Designing an antibody against a DUF433 protein

The target is a DUF433 domain-containing protein from unclassified Bacteroidota: MELRRIVSQNPNVHSGDLVFAGTRVPVRHLVAYLKGGDSLDVFLEHFPTVERRQAEAFLEETEHDMEKRLNQEGPRADSASAR

The starting binder is an antibody Fv: VH: EVQLVESGGGLVQPGGSLRLSCAASGFTVGSHAMVWVRQAPGKGLEWVAFIFFGDDSKYYADTMKGRFTISRDNSKNTLYLQMNSLRAEDTAVYYCTRNKKGPPILDVWGQGTLVTVSS VL: DIQMTQSPSSLSASVGDRVTITCSASSSVKYVYWYQQKPGKSPKPWIYRNSNLESGVPSRFSGSGSGTDFTLTISSLQPEDFATYYCQHRSDFTITFGQGTKVEIK

Predicted complex (target, then binder):
């Protein structure tokens, strides 16, 4: 799923916070619910303008993004040219 | 054992200010979204304000924007409603209530505190 | 914003009657929540997610509906059921109540 269908950021929406695309719901609220021990289903019930596929794609993209960032840092520094 | 107790209501002149308090016991006020709901005499329930758990996000009904401020003090386990520029139509019983973890039903309510705005 | 309209605004009924209260949303909603409020008391949570009874709610109460139309039904009205019933919807940060339905003894 394209990033622009998952999240958006606009100064006129929620003071410029990162929100789920097409909504005014900050993505950090999903993180807060999960950290508090609530399920994705509970979050979606509270924030019905957020689509399930959109929230799931956000979670998948954060895992992929972390992997990409690690790989970009990840060339080992101590061996010769191999990596 | 879970309780909410409102205080700070009373008689106030139009244009005046009042601060309501809501003392929580049996749970941590910062662990739930917290809500103020009011009820004018003989009328229905009206949402006033919502404070999200875990951050500073605060949300208000349109008629209260700019006049009312919801806040909490976790060290005192207390929710507040600061009301400014009060009008006669703000006369109501003000309830503090808790958003349940799970289904977003308002599961715990205080007994209410009466605010009367009259000259 | 979504408006919630309850019908009727009040009703009188006898003990043992079947009572039905409706709640209509101005556009489609997924879930509606119900509260009972007795005179001089704060509201109590009553029905969540359209049809699920809160703990301690008698089985003579039921909820149903989807889309724009939702109902609360009391199969056999009891003296302790005299109260005002409110439906409620939440969309993201906005909480909207119906205007209430007052149930009185005939």
């Amino acid at each position: 799923m394209e990033l622009r269908r998952i999240v958006s950021q606009n100064p006129n929406v929620h003071s410029g916070d990162l929100v789920f695309a097409g909504t005014r719901v900050p993505v950090r609220h999903l993180v807060a619910y999960l950290k508090g021990g609530d399920s994705l289903d509970v979050f979606l019930e509270h924030f019905p303008t957020v689509e399930r596929r959109q929230a799931e794609a956000f979670l998948e993209e954060t895992e992929h993004d972390m992997e990409k960032r690690l790989n970009q840092e990840g060339p080992r520094a101590d061996s010769a040219s191999a990596r | 054992e879970v309780q909410l107790v409102e205080s700070g209501g009373g008689l106030v002149q139009p244009g005046g200010s009042l601060r309501l308090s809501c003392a929580a016991s049996g749970f941590t006020v910062g662990s739930h979204a917290m809500v103020w709901v009011r009820q004018a005499p003989g009328k229905g329930l009206e949402w006033v304000a919502f404070i999200f758990f875990g951050d500073d996000s605060k949300y208000y009904a349109d008629t209260m924007k700019g006049r009312f401020t919801i806040s909490r003090d976790n060290s005192k386990n207390t929710l507040y409603l600061q009301m400014n520029s009060l009008r006669a139509e703000d006369t109501a019983v003000y309830y503090c209530t808790r958003n349940k973890k799970g289904p977003p039903i308002l599961d715990v309510w205080g007994q209410g505190t009466l605010v009367t705005v009259s000259s | 914003d979504i408006q919630m309209t309850q019908s009727p605004s009040s009703l009188s009924a006898s003990v043992g009657d079947r009572v039905t209260i409706t709640c209509s949303a101005s556009s489609s909603v997924k879930y509606v929540y119900w509260y009972q409020q007795k005179p001089g008391k704060s509201p109590k949570p009553w029905i969540y997610r359209n049809s699920n009874l809160e703990s301690g709610v008698p089985s003579r109460f039921s909820g149903s509906g989807s889309g724009t139309d939702f109902t609360l039904t009391i199969s056999s009205l009891q003296p302790e059921d005299f109260a005002t019933y409110y439906c409620q919807h939440r969309s993201d940060f906005t909480i909207t109540f119906g205007q209430g339905t007052k149930v009185e003894i005939k």

The site spans helical target residues from Arg28 to His46, along with loop residues including His14, Val25, Phe47 and Thr49. The antibody's heavy chain (HC) sets CDR-H2 against Arg28, His29, Ala32 and Tyr33, and CDR-H3 against Glu45 and His46. Its light chain (LC) also meets Glu45, while CDR-L3 reaches Val25, His29, His46, Phe47 and Thr49.

Antibody residues carry an HC or LC label and are numbered sequentially along each chain; unlabelled residues are the target's. Each mutant is built on the best design so far, called the parent. All structures and effects on binding here are computed rather than measured.

Mutant 1. With HC Y59L and LC D92E, predicted affinity drops far below the parent's. In the parent, HC Tyr59 hydrogen-bonds to His14 and His29, while LC Asp92 nestles among Val25, Phe47 and Thr49 and hydrogen-bonds to Thr49. Leucine has no hydroxyl and glutamate may be too long, but the mutant cannot be placed reliably on the target, and either replacement could be responsible.

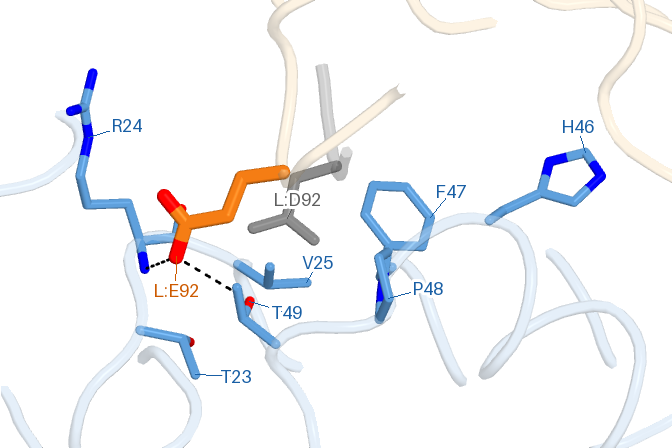
LC D92E, with the old side chain gray, the new one orange, and target residues including Val25, Phe47 and Thr49 blue. These views use one predicted model apiece and draw its polar contacts as dashes; some don't hold up in repeat predictions, and the text doesn't count them.

Mutant 2. Upon LC R90P, the complex is predicted to form about as readily. LC Arg90 lies against His46 and hydrogen-bonds to it, whereas proline only grazes Pro48. New packing elsewhere, HC Phe52 with Phe47 and LC Phe93 with Pro26, may offset the loss. The parent stays.

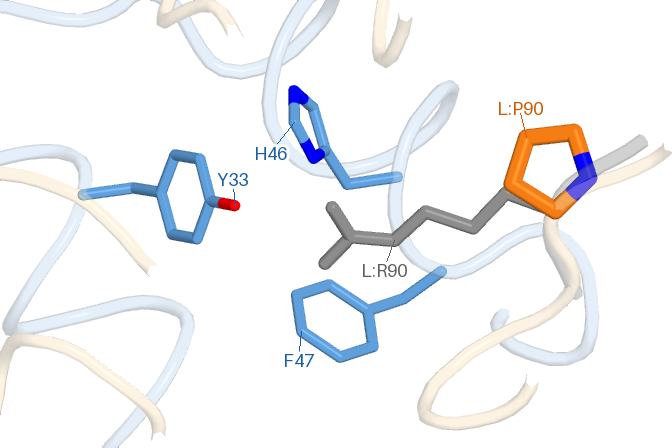
LC R90P with target Tyr33, His46 and Phe47.

Mutant 3. With HC N99S and LC D92I installed, the antibody is predicted to be a far poorer binder. HC Asn99 only brushes His46, so suspicion falls on LC Ile92, whose side chain cannot hydrogen-bond to Thr49. That remains a guess, since the replacements come together and the modelled placement is uncertain.

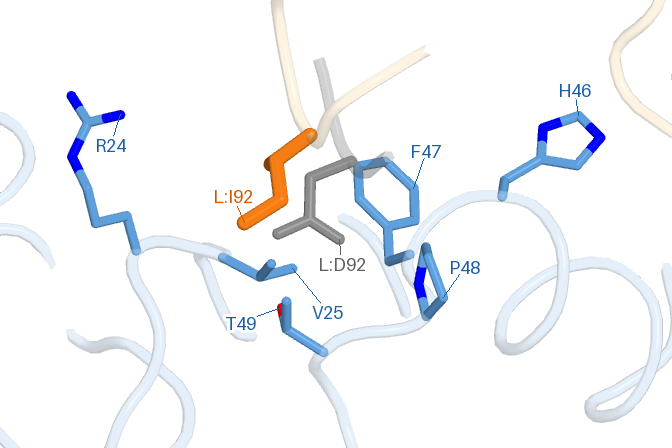
LC D92I beside target Val25, Phe47 and Thr49.

Mutant 4. Given HC F53L and LC D92N, the mutant is expected to fall short of the parent. HC Leu53 still touches Ala32 but loses the ring's contact with Tyr33. LC Asn92, close to aspartate in shape, keeps the old contacts except a hydrogen bond to the Thr49 backbone. Either loss could explain the decline.

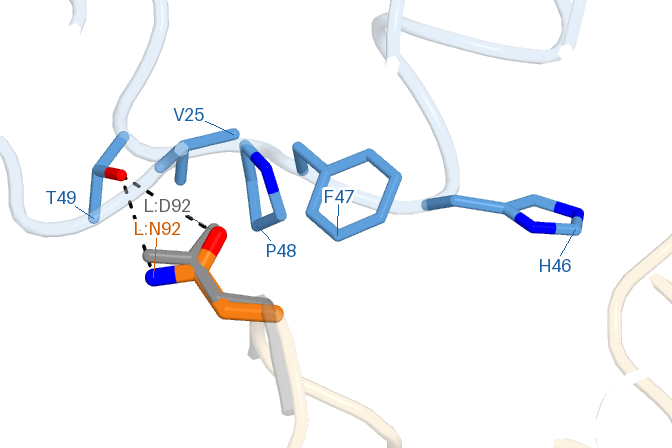
LC D92N beside target Val25, His46, Phe47 and Thr49.

Mutant 5. The computed affinity of LC F93H is on par with the parent's. LC Phe93 rests against Val25, His29 and Phe47. The smaller, more polar histidine gives up Val25 and adds a hydrogen bond to His29, apparently an even trade, and is not kept.

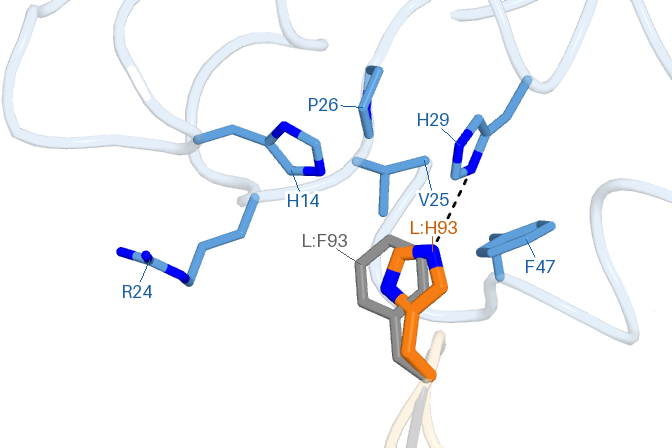
LC F93H among target Val25, His29 and Phe47.

Mutant 6. After LC F93M, the modelled complex forms about as readily. Methionine holds on to Val25 and Phe47 and exchanges His29 for Arg24. A flexible hydrophobic chain seems able to stand in for the ring, but the parent is unchanged.

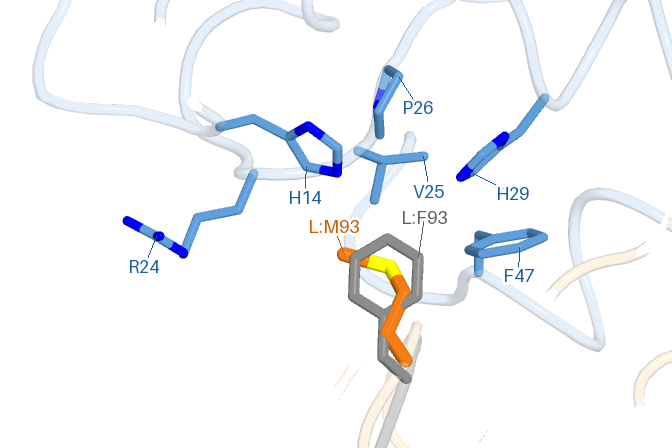
LC F93M among target Arg24, Val25, His29 and Phe47.

Mutant 7. With LC F93Y in place, the antibody is predicted to be a better binder, and it becomes the parent. Tyrosine keeps the packing against His29 and Phe47 and adds a hydrogen bond to His29, which also gains one from HC Asp55. Histidine bonds to His29 without benefit, so the gain may reflect tyrosine's larger ring or the added help from HC Asp55.

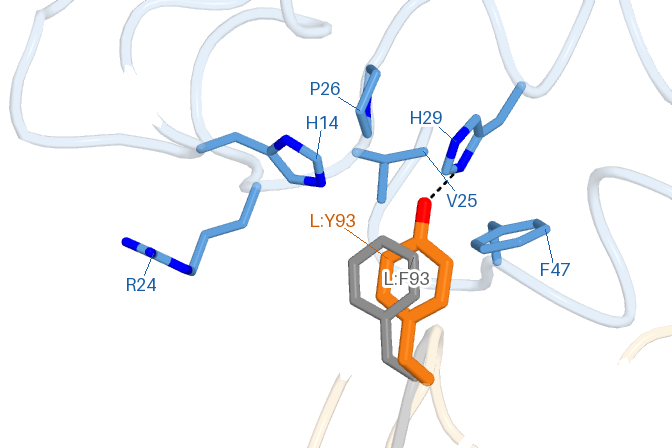
LC F93Y among target Val25, His29 and Phe47.

Mutant 8. Given HC D55W and HC P103Y, binding is expected to fall far short of the parent's. HC Asp55 forms a salt bridge with Arg28 and a hydrogen bond with His29; tryptophan merely leans on Arg28. HC position 103 hardly reaches Glu45 and His46 before or after, so the lost polar contacts are the likelier cause, though removing proline could also alter the loop.

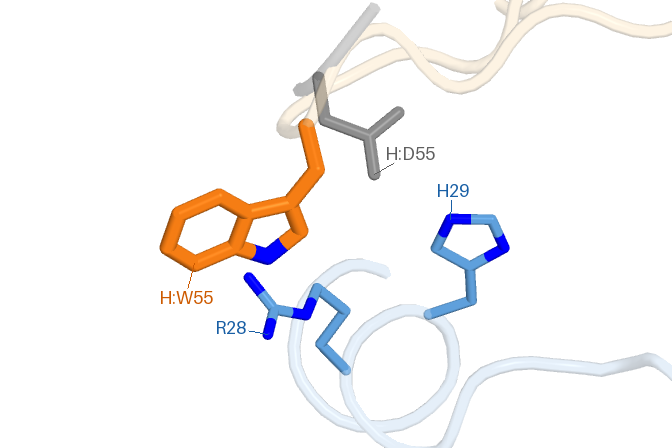
HC D55W with target Arg28 and His29.

Mutant 9. With HC S57T and LC Y31H, computed affinity declines. HC Ser57 hydrogen-bonds to His29 in the parent, whereas the branched threonine only presses against His14 and His29. LC His31 touches Glu45 as the tyrosine does. The missing hydrogen bond is a plausible cause, though neither replacement is tested alone.

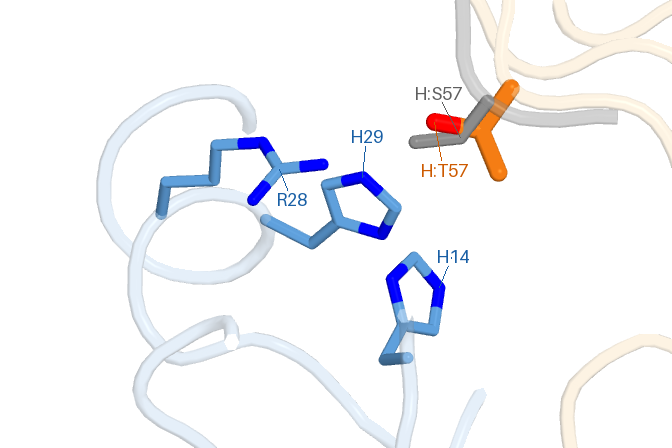
HC S57T with target His14, Arg28 and His29.

Mutant 10. Upon LC S91K, the complex is expected to form about as readily. LC Ser91 skims His46, Pro48 and Thr49, and the longer lysine settles against the last two. This extra contact brings no evident gain, so serine stays.

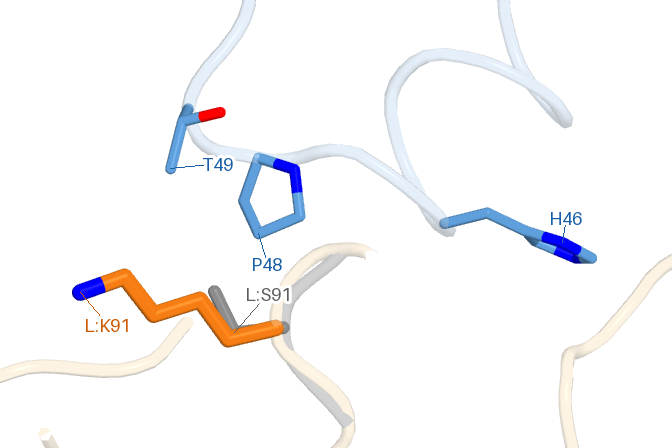
LC S91K near target His46, Pro48 and Thr49.

Mutant 11. Carrying HC N99T, the antibody is predicted to be an equivalent binder. Asparagine's contact with His46 is marginal and threonine has no lasting contact with the target, so there seems little to lose. The parent stands.

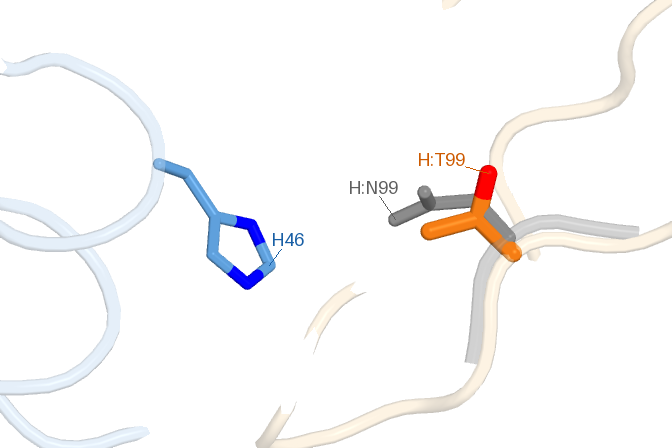
HC N99T near target His46.

Mutant 12. Given HC D55F and HC G102L, the mutant is expected to bind less well than the parent. HC Phe55 lies against Arg28 and Ala32, without aspartate's salt bridge or bond to His29. HC Leu102 reaches Val42 but loses glycine's backbone hydrogen bond to His46. Both trade polar bonds for packing, and their effects cannot be separated here.

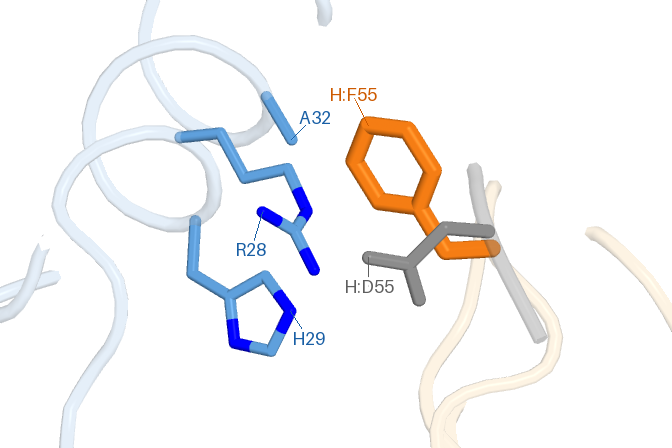
HC D55F with target Arg28, His29 and Ala32.

Mutant 13. With LC D92M, modelled affinity falls steeply. Methionine touches Arg24, Val25 and Thr49, but the hydrogen bonds to Thr49, the backbone bond to His46 and the contact with Phe47 all disappear. This lone replacement suggests that the spot needs a short polar side chain, which fits the earlier mutants carrying glutamate, isoleucine and asparagine.

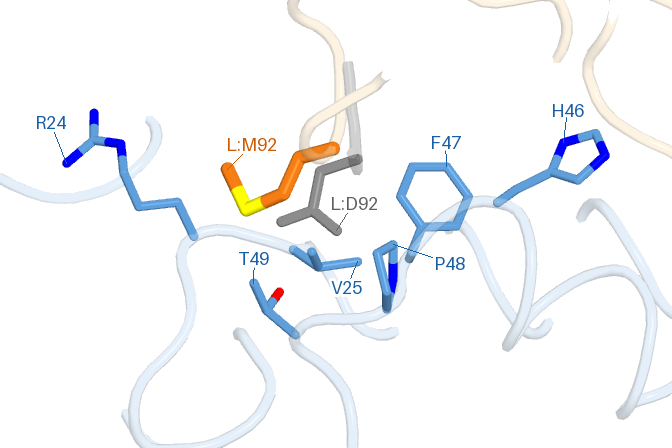
LC D92M beside target Arg24, Val25, Phe47 and Thr49.

Mutant 14. Upon HC D55Y, the complex is predicted to form less readily. Like phenylalanine, tyrosine rests on Arg28 and Ala32 and forfeits the salt bridge and the His29 hydrogen bond. With no second replacement involved, this suggests that aromatic packing is a poor substitute for a carboxylate facing Arg28.

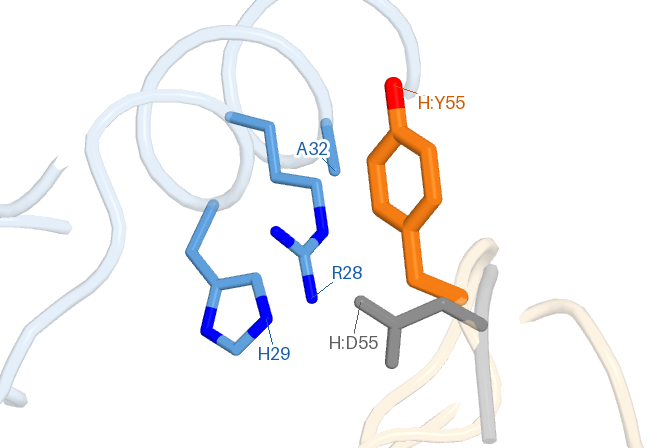
HC D55Y with target Arg28, His29 and Ala32.

Mutant 15. With HC F52Y installed, the antibody is predicted to be a weaker binder. Tyrosine retains phenylalanine's contacts with His29, Ala32 and Tyr33, adds Phe47, and hydrogen-bonds to the His29 backbone. These contacts do not explain the decline; the cost of burying a hydroxyl is one possibility.

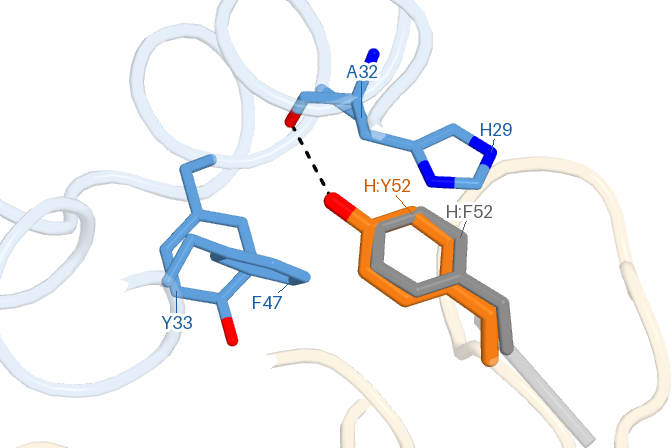
HC F52Y against target His29, Ala32, Tyr33 and Phe47.

Mutant 16. Given HC F52Q, the mutant is expected to roughly equal the parent. Glutamine touches only His29, giving up Ala32 and Tyr33. The ring appears dispensable, for reasons the contacts leave unclear, but phenylalanine is retained.

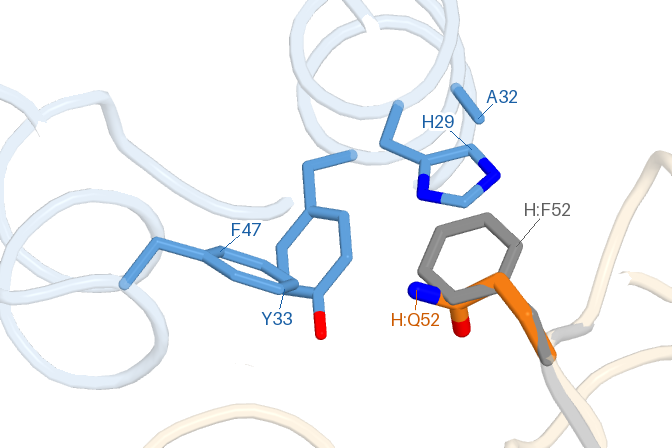
HC F52Q with target His29, Ala32, Tyr33 and Phe47.

Mutant 17. With HC F52Y and HC G102R, predicted affinity declines. HC Tyr52 again bonds to the His29 backbone. HC Arg102 trades glycine's bond to His46 for a salt bridge with Asp38 and contact with Val42, while HC Lys101 engages Asp38 and His46. Since HC F52Y is unfavorable alone, the arginine's own effect is unresolved.

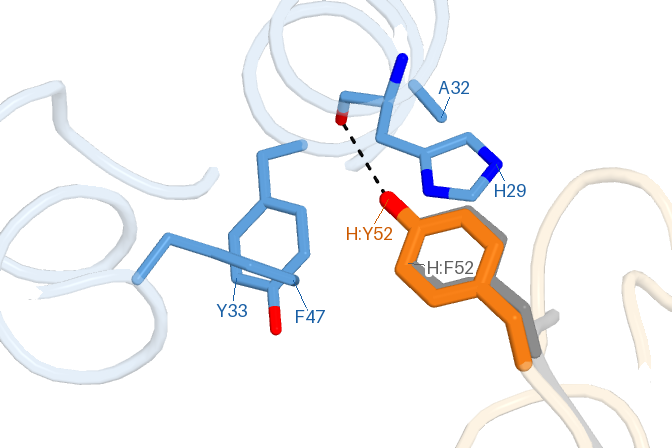
HC F52Y near target His29, Ala32, Tyr33 and Phe47.

Mutant 18. Upon HC A33N and HC N99L, the modelled complex forms more readily, and both replacements are kept. HC Ala33 has no stable target contact, but asparagine reaches far enough to hydrogen-bond to Tyr33. HC Leu99 lays a hydrophobic surface against His46, which HC Asn99 only brushes. Elsewhere, HC Lys101 gains a salt bridge with Asp38 and LC Arg90 regains its hydrogen bond to His46, while LC Asp92 loses its backbone bond to His46. Either replacement, or both, may supply the gain.

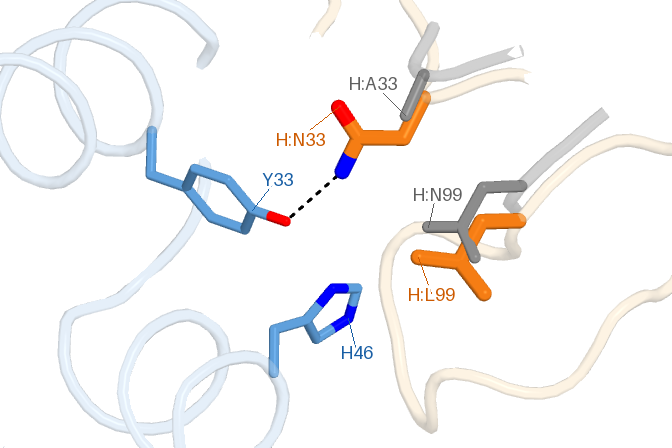
HC A33N and HC N99L with target Tyr33 and His46.

The best design combines LC F93Y, HC A33N and HC N99L, and is predicted to bind far better than the start, with a confidently modelled interface: VH: EVQLVESGGGLVQPGGSLRLSCAASGFTVGSHNMVWVRQAPGKGLEWVAFIFFGDDSKYYADTMKGRFTISRDNSKNTLYLQMNSLRAEDTAVYYCTRLKKGPPILDVWGQGTLVTVSS VL: DIQMTQSPSSLSASVGDRVTITCSASSSVKYVYWYQQKPGKSPKPWIYRNSNLESGVPSRFSGSGSGTDFTLTISSLQPEDFATYYCQHRSDYTITFGQGTKVEIK

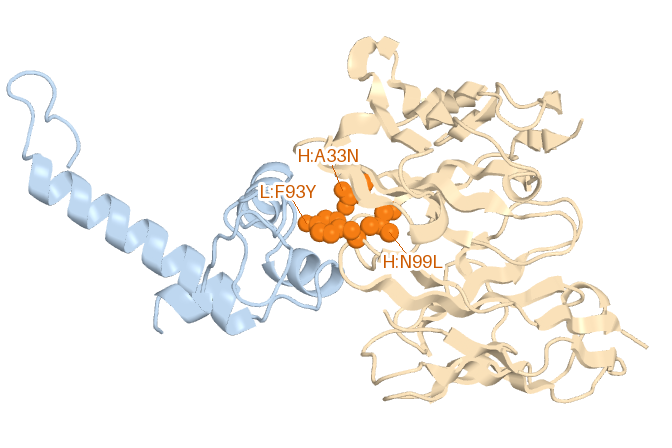
The final complex, with the target pale blue, the antibody pale orange and the side chains that differ from the start as orange spheres.

So what does this target want? The predictions favor short acidic side chains at two positions: LC Asp92, hydrogen-bonded to Thr49, and HC Asp55, paired with Arg28 and His29. Around His29 they favor tyrosine at LC 93, which offers both a ring and a hydrogen bond. They also favor polar HC Asn33 facing Tyr33 in combination with hydrophobic HC Leu99 against His46.

HC Phe53, HC Ser57, HC Tyr59, HC Gly102 and LC Tyr31 are sensible to preserve, although the evidence comes only from double mutants. LC 90 and LC 91 each tolerate the one replacement tried. The predictions argue against longer or hydrophobic side chains at LC 92, aromatics at HC 55 and tyrosine at HC 52, and against assuming that more contact means tighter binding.